A minibinder for an Actinomycetota DUF2267 protein

How can a small helical protein grip a surface that mixes aromatic rings, charged side chains and bare backbone? Rings offer nonpolar surface to bury, while polar groups need new partners when the binder displaces their water. That is the problem posed by this site on a DUF2267 domain-containing protein from Actinomycetota. All structures and outcomes below are predicted by a model, and none has been measured in an experiment.

The target sequence is: MTTTIDPTILTTDELIPMLRAWAHGYYPAEAAVELIIRHQTWLHRTDFLLDLVDAVADGWGPEGVTMPIASIDWDRVEHFLAAAPASTSEKAILRFAASLAGALVEPCLREFTGGLDDRNGSLVLDALAHRFGWHERGRAHLVTGAFVSTAVGHG

The 64-residue starting binder is: MKSRLEIARERALEVVVRMALEHGLSPDTAFFVLRKLAPGRPTPEEYAIDEEEILAAIQEIKRN

Structure prediction before any mutation:
């Protein structure tokens, strides 16, 4: 027997652990959920919560513990975004998360990344690192390259 | 005394988690498979998840 919760009556602080509990144990799902949580945009929108979030009071949490859980319907993201008022970068983040979670999305990586500022870029890199399991292996990546401008090298 | 629903829940956990572990998934991922197939607490009839459905979910997750 499932007891449905209206996600719009939950605070973000209540919703976050419910989303994490649902995703627990599968790196692509965890990465997608963490990206949405850390972006701090979509979880604050009533239209997102009503259309894409399902919440239950008595779900199966980690280790099978009965607890509240919430999930995002990633396969409906493109349909939702067709009507949603949002910036290009907001849409790109949600599409990136949906793609990580296994949904089909339209834009290529160049289009996803073209409008991301440094903060959102960092969030996307963190999500990929999580998807690769680097959070459990302590792996880090240093960015180096042949195209570095020399004009600021002494600064 | 356990209810019919509690017994059905325990059977679903046993079958889904056992099959996931036998196919090489970690315990945490096995519980994710359970949530994917049976979100919440279905009736005992709903816990009669087909082993083909369980295997399909396991194989989809392993492809990542």
């Amino acid at each position: 027997m499932t007891t449905t919760i209206d996600p719009t009556i939950l605070t973000t602080d209540e919703l976050i652990p419910m989303l994490r509990a649902w995703a627990h144990g599968y790196y692509p799902a965890e990465a997608a959920v963490e990206l949405i949580i850390r972006h701090q945009t979509w979880l604050h929108r009533t239209d997102f919560l009503l259309d894409l979030v399902d919440a239950v009071a008595d779900g199966w949490g980690p280790e099978g513990v009965t607890m509240p859980i919430a999930s995002i319907d990633w396969d409906r993201v493109e349909h939702f975004l067709a009507a949603a008022p949002a910036s290009t970068s907001e849409k790109a983040i949600l599409r990136f998360a949906a793609s990580l979670a296994g949904a089909l999305v339209e834009p290529c990586l160049r289009e996803f990344t073209g409008g991301l500022d440094d903060r959102n870029g960092s969030l996307v890199l963190d999500a990929l690192a999580h998807r690769f399991g680097w959070h459990e292996r302590g792996r880090a990546h240093l960015v180096t390259g042949a195209f570095v401008s020399t004009a600021v090298g002494h600064g | 005394m356990k209810s019919r629903l509690e017994i059905a829940r325990e059977r679903a956990l046993e079958v889904v988690v056992r099959m996931a572990l036998e196919h090489g998934l970690s315990p945490d991922t096995a519980f994710f498979v359970l949530r994917k197939l049976a979100p919440g607490r279905p009736t005992p009839e709903e816990y009669a998840i087909d082993e083909e459905e369980i295997l399909a979910a396991i194989q989809e997750i392993k492809r990542n």

The binder's second helix lies across the site, between a target helix and loop spanning A21 to A29 and a target strand region around W60. Each variant applies one or more swaps to the baseline, meaning the best design so far, and is compared with it.

Binder F31, in helix 2, rests against target E63 and G64, while the C-terminal N64 hydrogen-bonds through its backbone to target R131. What does F31->H/N64->M do? The variant ranks worse. H31 touches only target E63, while M64 keeps the backbone bond and adds contact with target Y26. The more polar ring may fit less well, but either swap could be responsible.

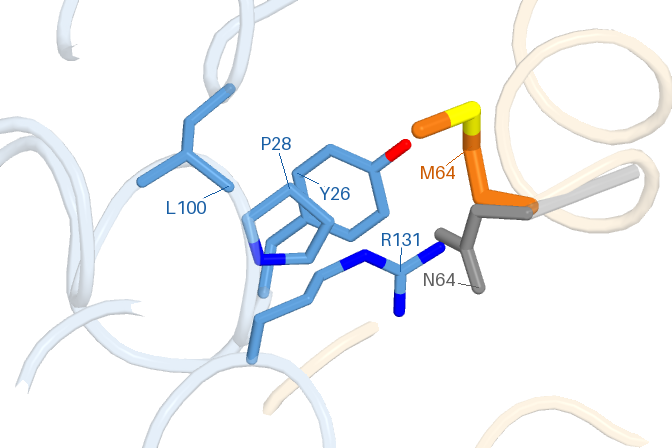
N64->M beside target Y26, P28, L100 and R131, with the old side chain gray, the new one orange and target residues blue. These views use one predicted model apiece and draw its polar contacts as dashes; the discussion ignores those that don't recur across predictions.

Binder R35, in helix 2, lies against target W22 and W60 and hydrogen-bonds to the backbone of target W22, H24, W60 and G61. N64 has its backbone bond to target R131. How does R35->S/N64->M fare? It scores far below the baseline, and the model cannot place it reliably. M64 still allowed a pose in the previous variant, so suspicion falls on serine, which is too short to span arginine's partners.

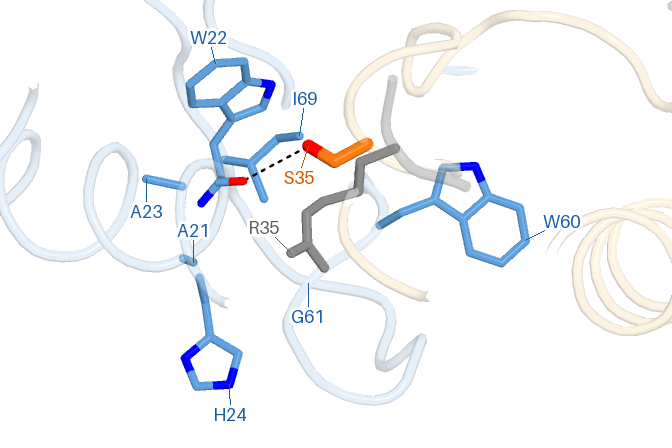
R35->S with target A21, W22, A23, H24, W60, G61 and I69.

Binder F31 touches target E63 and G64, A38 in helix 2 touches target W60, and P39 in the following loop grazes target T2. What comes of F31->G/A38->S/P39->T? The ranking is essentially unchanged. G31 and S38 make no lasting contact and binder Y47 leaves target W60, but T39 hydrogen-bonds to target W22. Gains may offset losses, and the F31 ring appears dispensable in this combination.

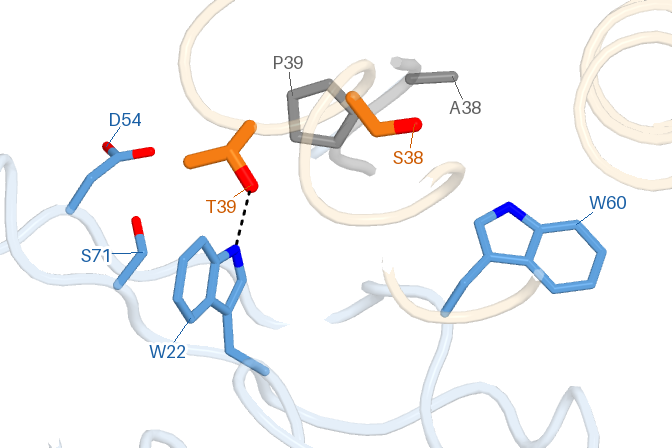
P39->T and A38->S with target W22, D54, W60 and S71.

Can R35->F stand in for the binder arginine that contacts target W22, W60 and the nearby backbone? The predicted effect is strongly negative, and no dependable pose emerges. Phenylalanine offers bulk but cannot donate side-chain hydrogen bonds, which suggests that nonpolar contact with the tryptophans is not enough.

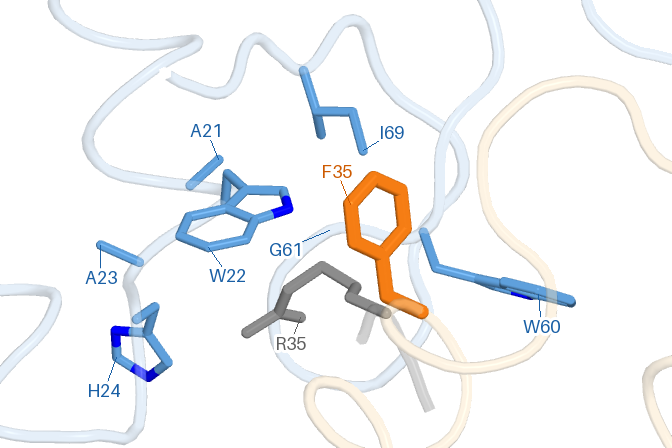
R35->F, overlaid on the earlier design's pose, with target A21, W22, A23, H24, W60, G61 and I69.

Binder D28, early in helix 2, touches and hydrogen-bonds to target H24. What happens with D28->Y? It scores below the baseline. Tyrosine still touches target H24, but its hydrogen bond goes to target E63, against which it also rests. The compact carboxylate is probably the better partner for the histidine.

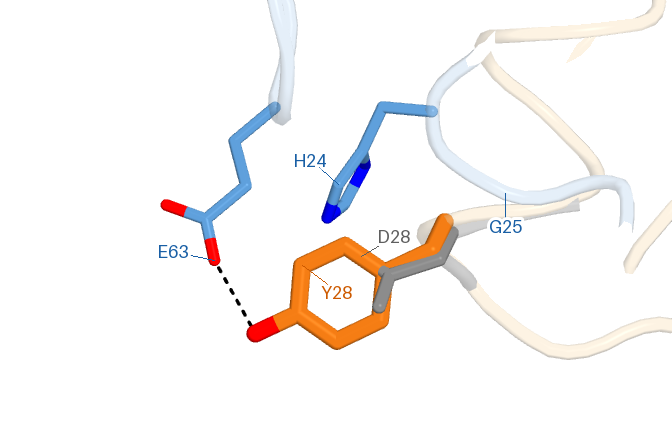
D28->Y with target H24, G25 and E63.

Binder P39 only brushes target T2 from its loop. Does P39->A matter? The predicted effect is positive, and this variant becomes the baseline. Alanine has no consistent target contact, so the contacts do not explain the gain. Removing proline's constraint may let the end of helix 2 settle more comfortably.

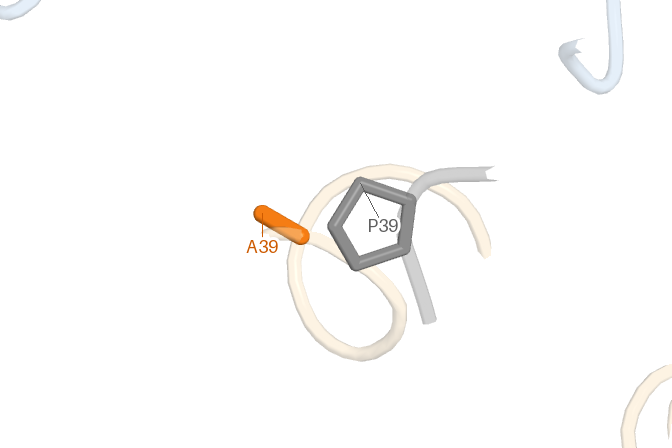
P39->A, with no target residue near enough to be drawn.

Binder A38 sits against target W60, and the backbone of N64 bonds to target R131. Where does A38->L/N64->L rank? It ranks much worse. Both interactions survive, leaving no obvious cause among the contacts. Leucine could crowd the tryptophan at position 38, although the terminal swap may contribute too.

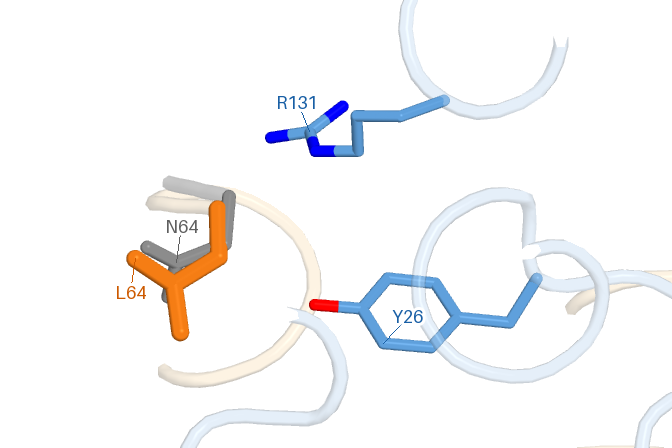
N64->L with target Y26 and R131.

Binder R9, in helix 1, lies against target W60 and hydrogen-bonds to the backbone of target D58, while D28 touches target H24. What follows from R9->N/D28->K? The variant scores far below the baseline and has no trustworthy placement. Asparagine lacks arginine's reach, and lysine reverses the charge beside the histidine. Either change could undo the fit.

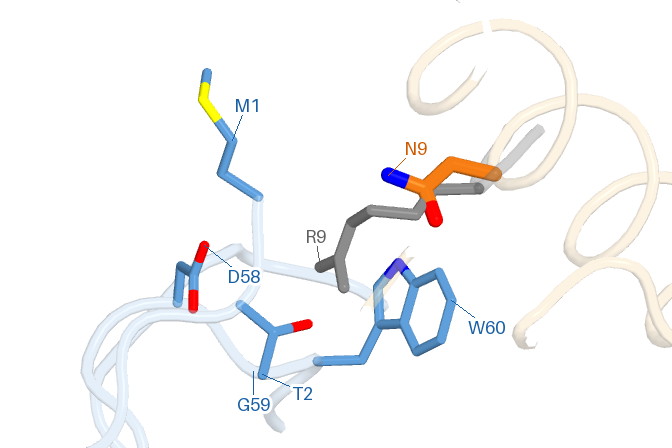
R9->N, overlaid on the earlier design's pose, with target M1, T2, D58, G59 and W60.

Binder D28 meets target H24, and F31 meets target E63 and G64. How about D28->S/F31->Y? The predicted effect is strongly negative, with the binder's position left uncertain. Serine gives up the carboxylate, and tyrosine adds a hydroxyl that needs room and a partner. Their separate costs cannot be told apart.

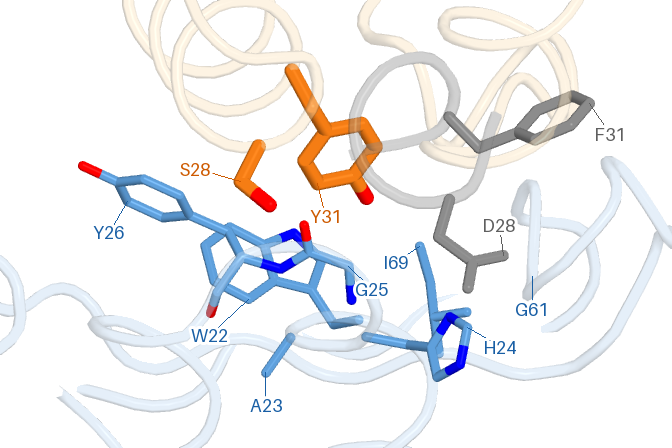
F31->Y and D28->S, overlaid on the earlier design's pose, with target W22, A23, H24, G25, Y26, G61 and I69.

Binder L13, in helix 1, touches target W60, and I61, in helix 3, touches target Y26. What does L13->K/I61->V bring? The variant ranks better and is the new baseline. Both contacts persist, and binder R35 now also touches target I69. Lysine can lay its hydrocarbon stem on the ring while its charge stays wet, and the smaller valine may allow closer seating. Neither swap can claim the gain alone.

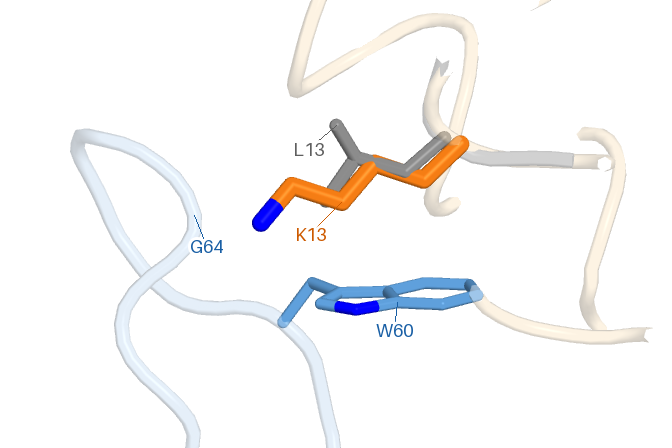
L13->K with target W60 and G64.

Binder K13 now rests on target W60, and V61 on target Y26. What is the effect of K13->N/V61->L? The variant falls far below the baseline. N13 trades the tryptophan for a hydrogen bond to the backbone of target G64, and L61 stays on target Y26. Binder R9 gains bonds to target T66 and the backbone of target G59. These new bonds may reflect a shifted fit that fails to repay the lost ring contact, though leucine's shape could also matter.

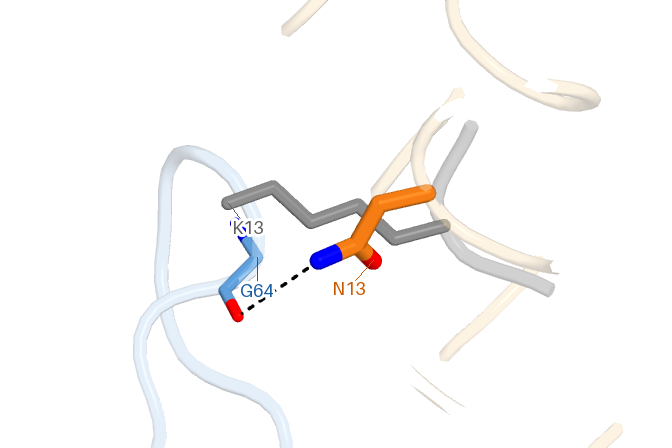
K13->N, with the old binder overlaid on the new pose, beside target G64.

Binder F32, in helix 2, nestles among target W22, A23, Y26 and A29, and P42, in a loop, touches target M1. How does F32->I/P42->F compare? It ranks far worse. I32 keeps target A23 and Y26 but exchanges W22 and A29 for H24 and G25, while F42 touches target M1 and T2. Binder R35 also loses a bond it had been making to the backbone of target A21. A branched side chain probably fills this hollow less well than a ring, though F42 may share the blame.

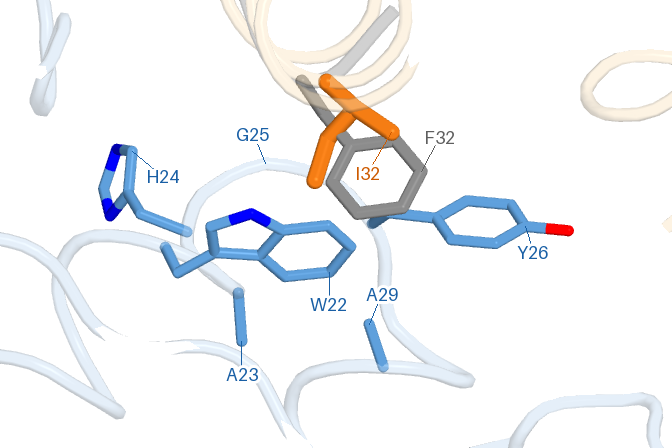
F32->I with target W22, A23, H24, G25, Y26 and A29.

Along binder helix 2, T29 hydrogen-bonds to the backbone of target G25, F31 touches target E63 and G64, and L34 touches target W60. What results from T29->S/F31->T/L34->Y? The predicted effect is large and negative. S29 keeps its bond and T31 has no stable contact. Y34 touches target W60, but binder R9, A38 and Y47 all lose that ring. Since an earlier variant tolerated glycine at 31, bulky tyrosine displacing its neighbors is a plausible, though unisolated, cause.

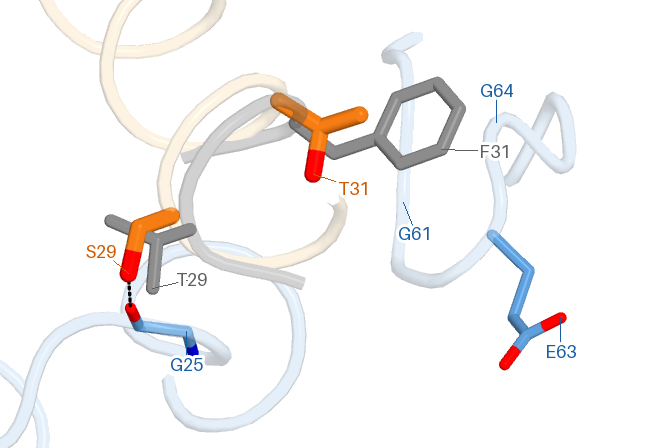
F31->T and T29->S with target G25, G61, E63 and G64.

In this baseline, binder R35 bonds to the backbone of target A21, W22, H24, W60 and G61 and touches target W22, W60 and I69. What does R35->K do? It scores far below the baseline. Lysine keeps the bonds to target A21, W22 and H24 and still touches both tryptophans, but loses the bonds to target W60 and G61 and the I69 contact. Charge alone seems insufficient: arginine's broad guanidinium group can bridge both sides of the site, whereas lysine's amine serves only one.

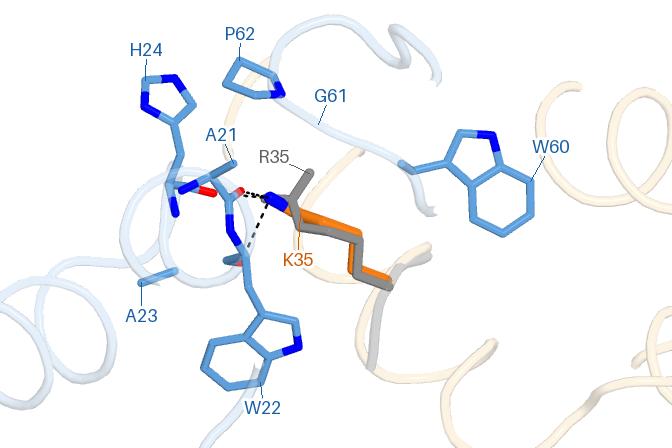
R35->K with target A21, W22, A23, H24, W60, G61 and P62.

Binder R9 touches target W60 and bonds to the backbone of target D58. How does R9->P turn out? The variant ranks worse. Proline touches target M1 and W60, and binder K13 gains a bond to the backbone of target G64, but the D58 bond is gone. That loss, along with proline's tendency to disturb a helix, likely accounts for the drop.

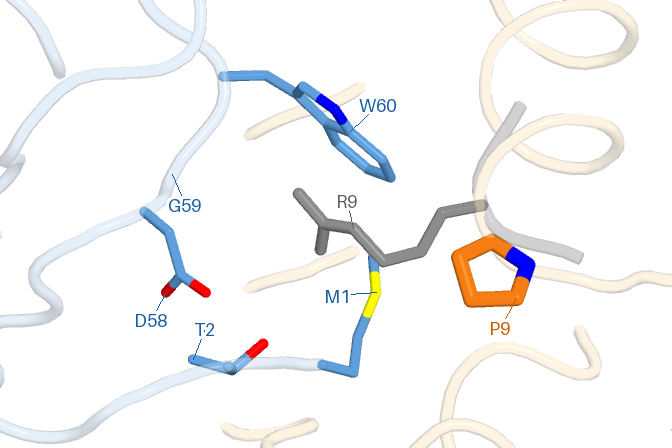
R9->P with target M1, T2, D58, G59 and W60.

Binder A39 has no regular contact with the target. What does A39->K change? The variant scores level with the baseline, which stays in place. Lysine forms a salt bridge with target D54 and a hydrogen bond to target S71. These may only just repay the cost of taking water from polar groups and restraining a flexible side chain.

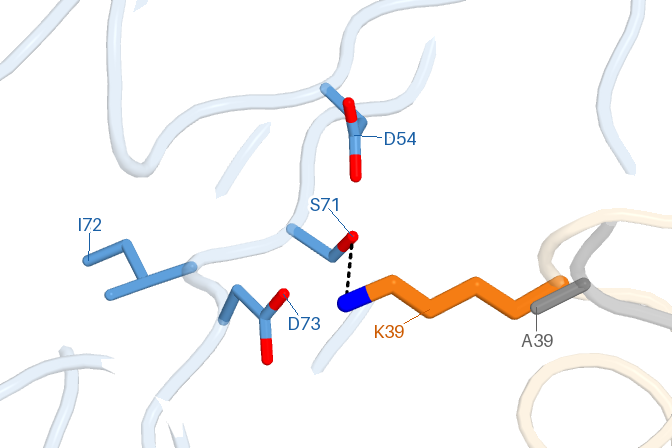
A39->K with target D54, S71, I72 and D73.

Binder A38 touches target W60, A39 has no regular partner, and P42 touches target M1. What about A38->S/A39->K/P42->Q? The predicted effect is positive, so all three swaps join the baseline. S38 stays against target W60, K39 touches target M1 and bonds to target S71, and Q42 only skims target M1 and T2. Binder K13 gains a bond to the backbone of target G64. Because A39->K alone was neutral, the gain seems to need at least one of the other swaps, perhaps through a readjusted loop.

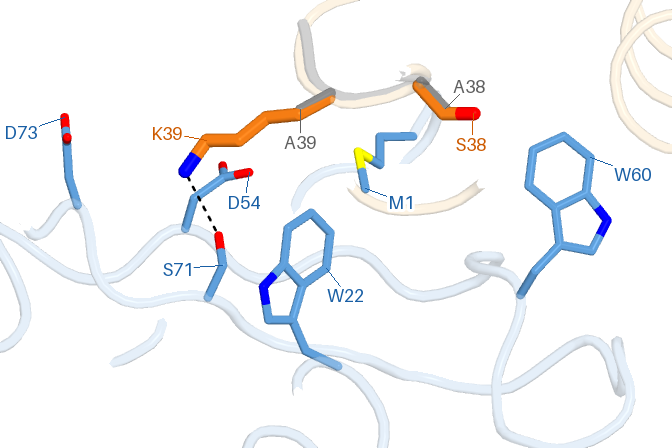
A39->K and A38->S with target M1, W22, D54, W60, S71 and D73.

Binder D28 touches and bonds to target H24, F32 contacts target A23, Y26 and A29, and L34 contacts target W60. Where does D28->N/F32->L/L34->A land? It ranks much worse. N28 preserves the histidine interactions and A34 still touches target W60, but L32 no longer reaches target A29, and binder Y47 loses target W60. Thinner packing on both sides is a likely cause, and the missing charge at 28 may add to it.

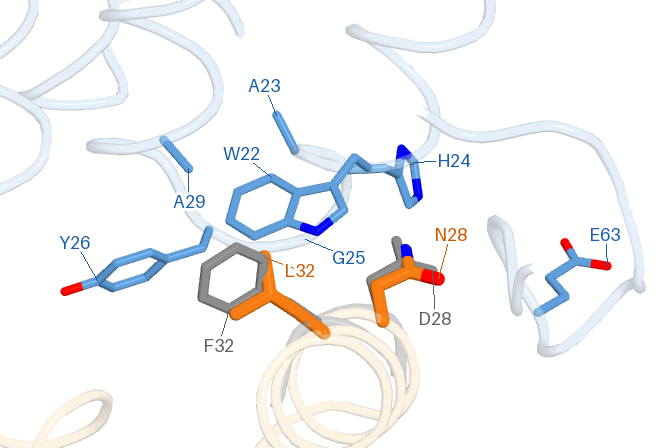
F32->L and D28->N with target W22, A23, H24, G25, Y26, A29 and E63.

The best design overall carries L13->K/A38->S/P39->K/P42->Q/I61->V relative to the start. It ranks far better than the starting binder, and the model is confident in its interface.

Its sequence is: MKSRLEIARERAKEVVVRMALEHGLSPDTAFFVLRKLSKGRQTPEEYAIDEEEILAAIQEVKRN

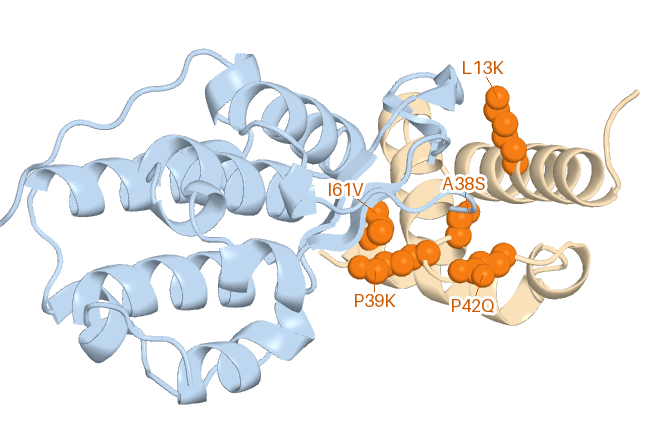
The whole final complex, with the target pale blue, the binder pale orange and side chains that differ from the start as orange spheres.

What, then, does this target want from a binder? Above all, the predictions favor arginine at binder position 35, lying against target W22 and W60 and linking the backbone of target A21, W22 and H24 to that of W60 and G61. Even lysine is a poor substitute.

They also favor a close collar around target W60, formed by binder R9, K13, L34, S38 and Y47. Long side chains suit 9 and 13, which touch the ring while reaching target backbone. Leucine at 34 and a small residue at 38 are preferred, although that evidence comes from combined swaps.

Across the site, the predictions favor aspartate at binder 28 for target H24, a hydroxyl at 29 for the backbone of target G25, and phenylalanine at 32 among target A23, Y26 and A29. Valine at 61 covers target Y26 in the best design, and the backbone of binder N64 bonds to target R131. The role of binder F31 is less settled, while position 39 accepts alanine or lysine, with alanine preferred to proline.

The changes to avoid are replacing R35, putting proline at 9 or tyrosine at 28, and, less certainly, crowding or stripping the collar around target W60 or removing the ring at 32. An added hydrogen bond or salt bridge is not by itself a reason to expect tighter binding.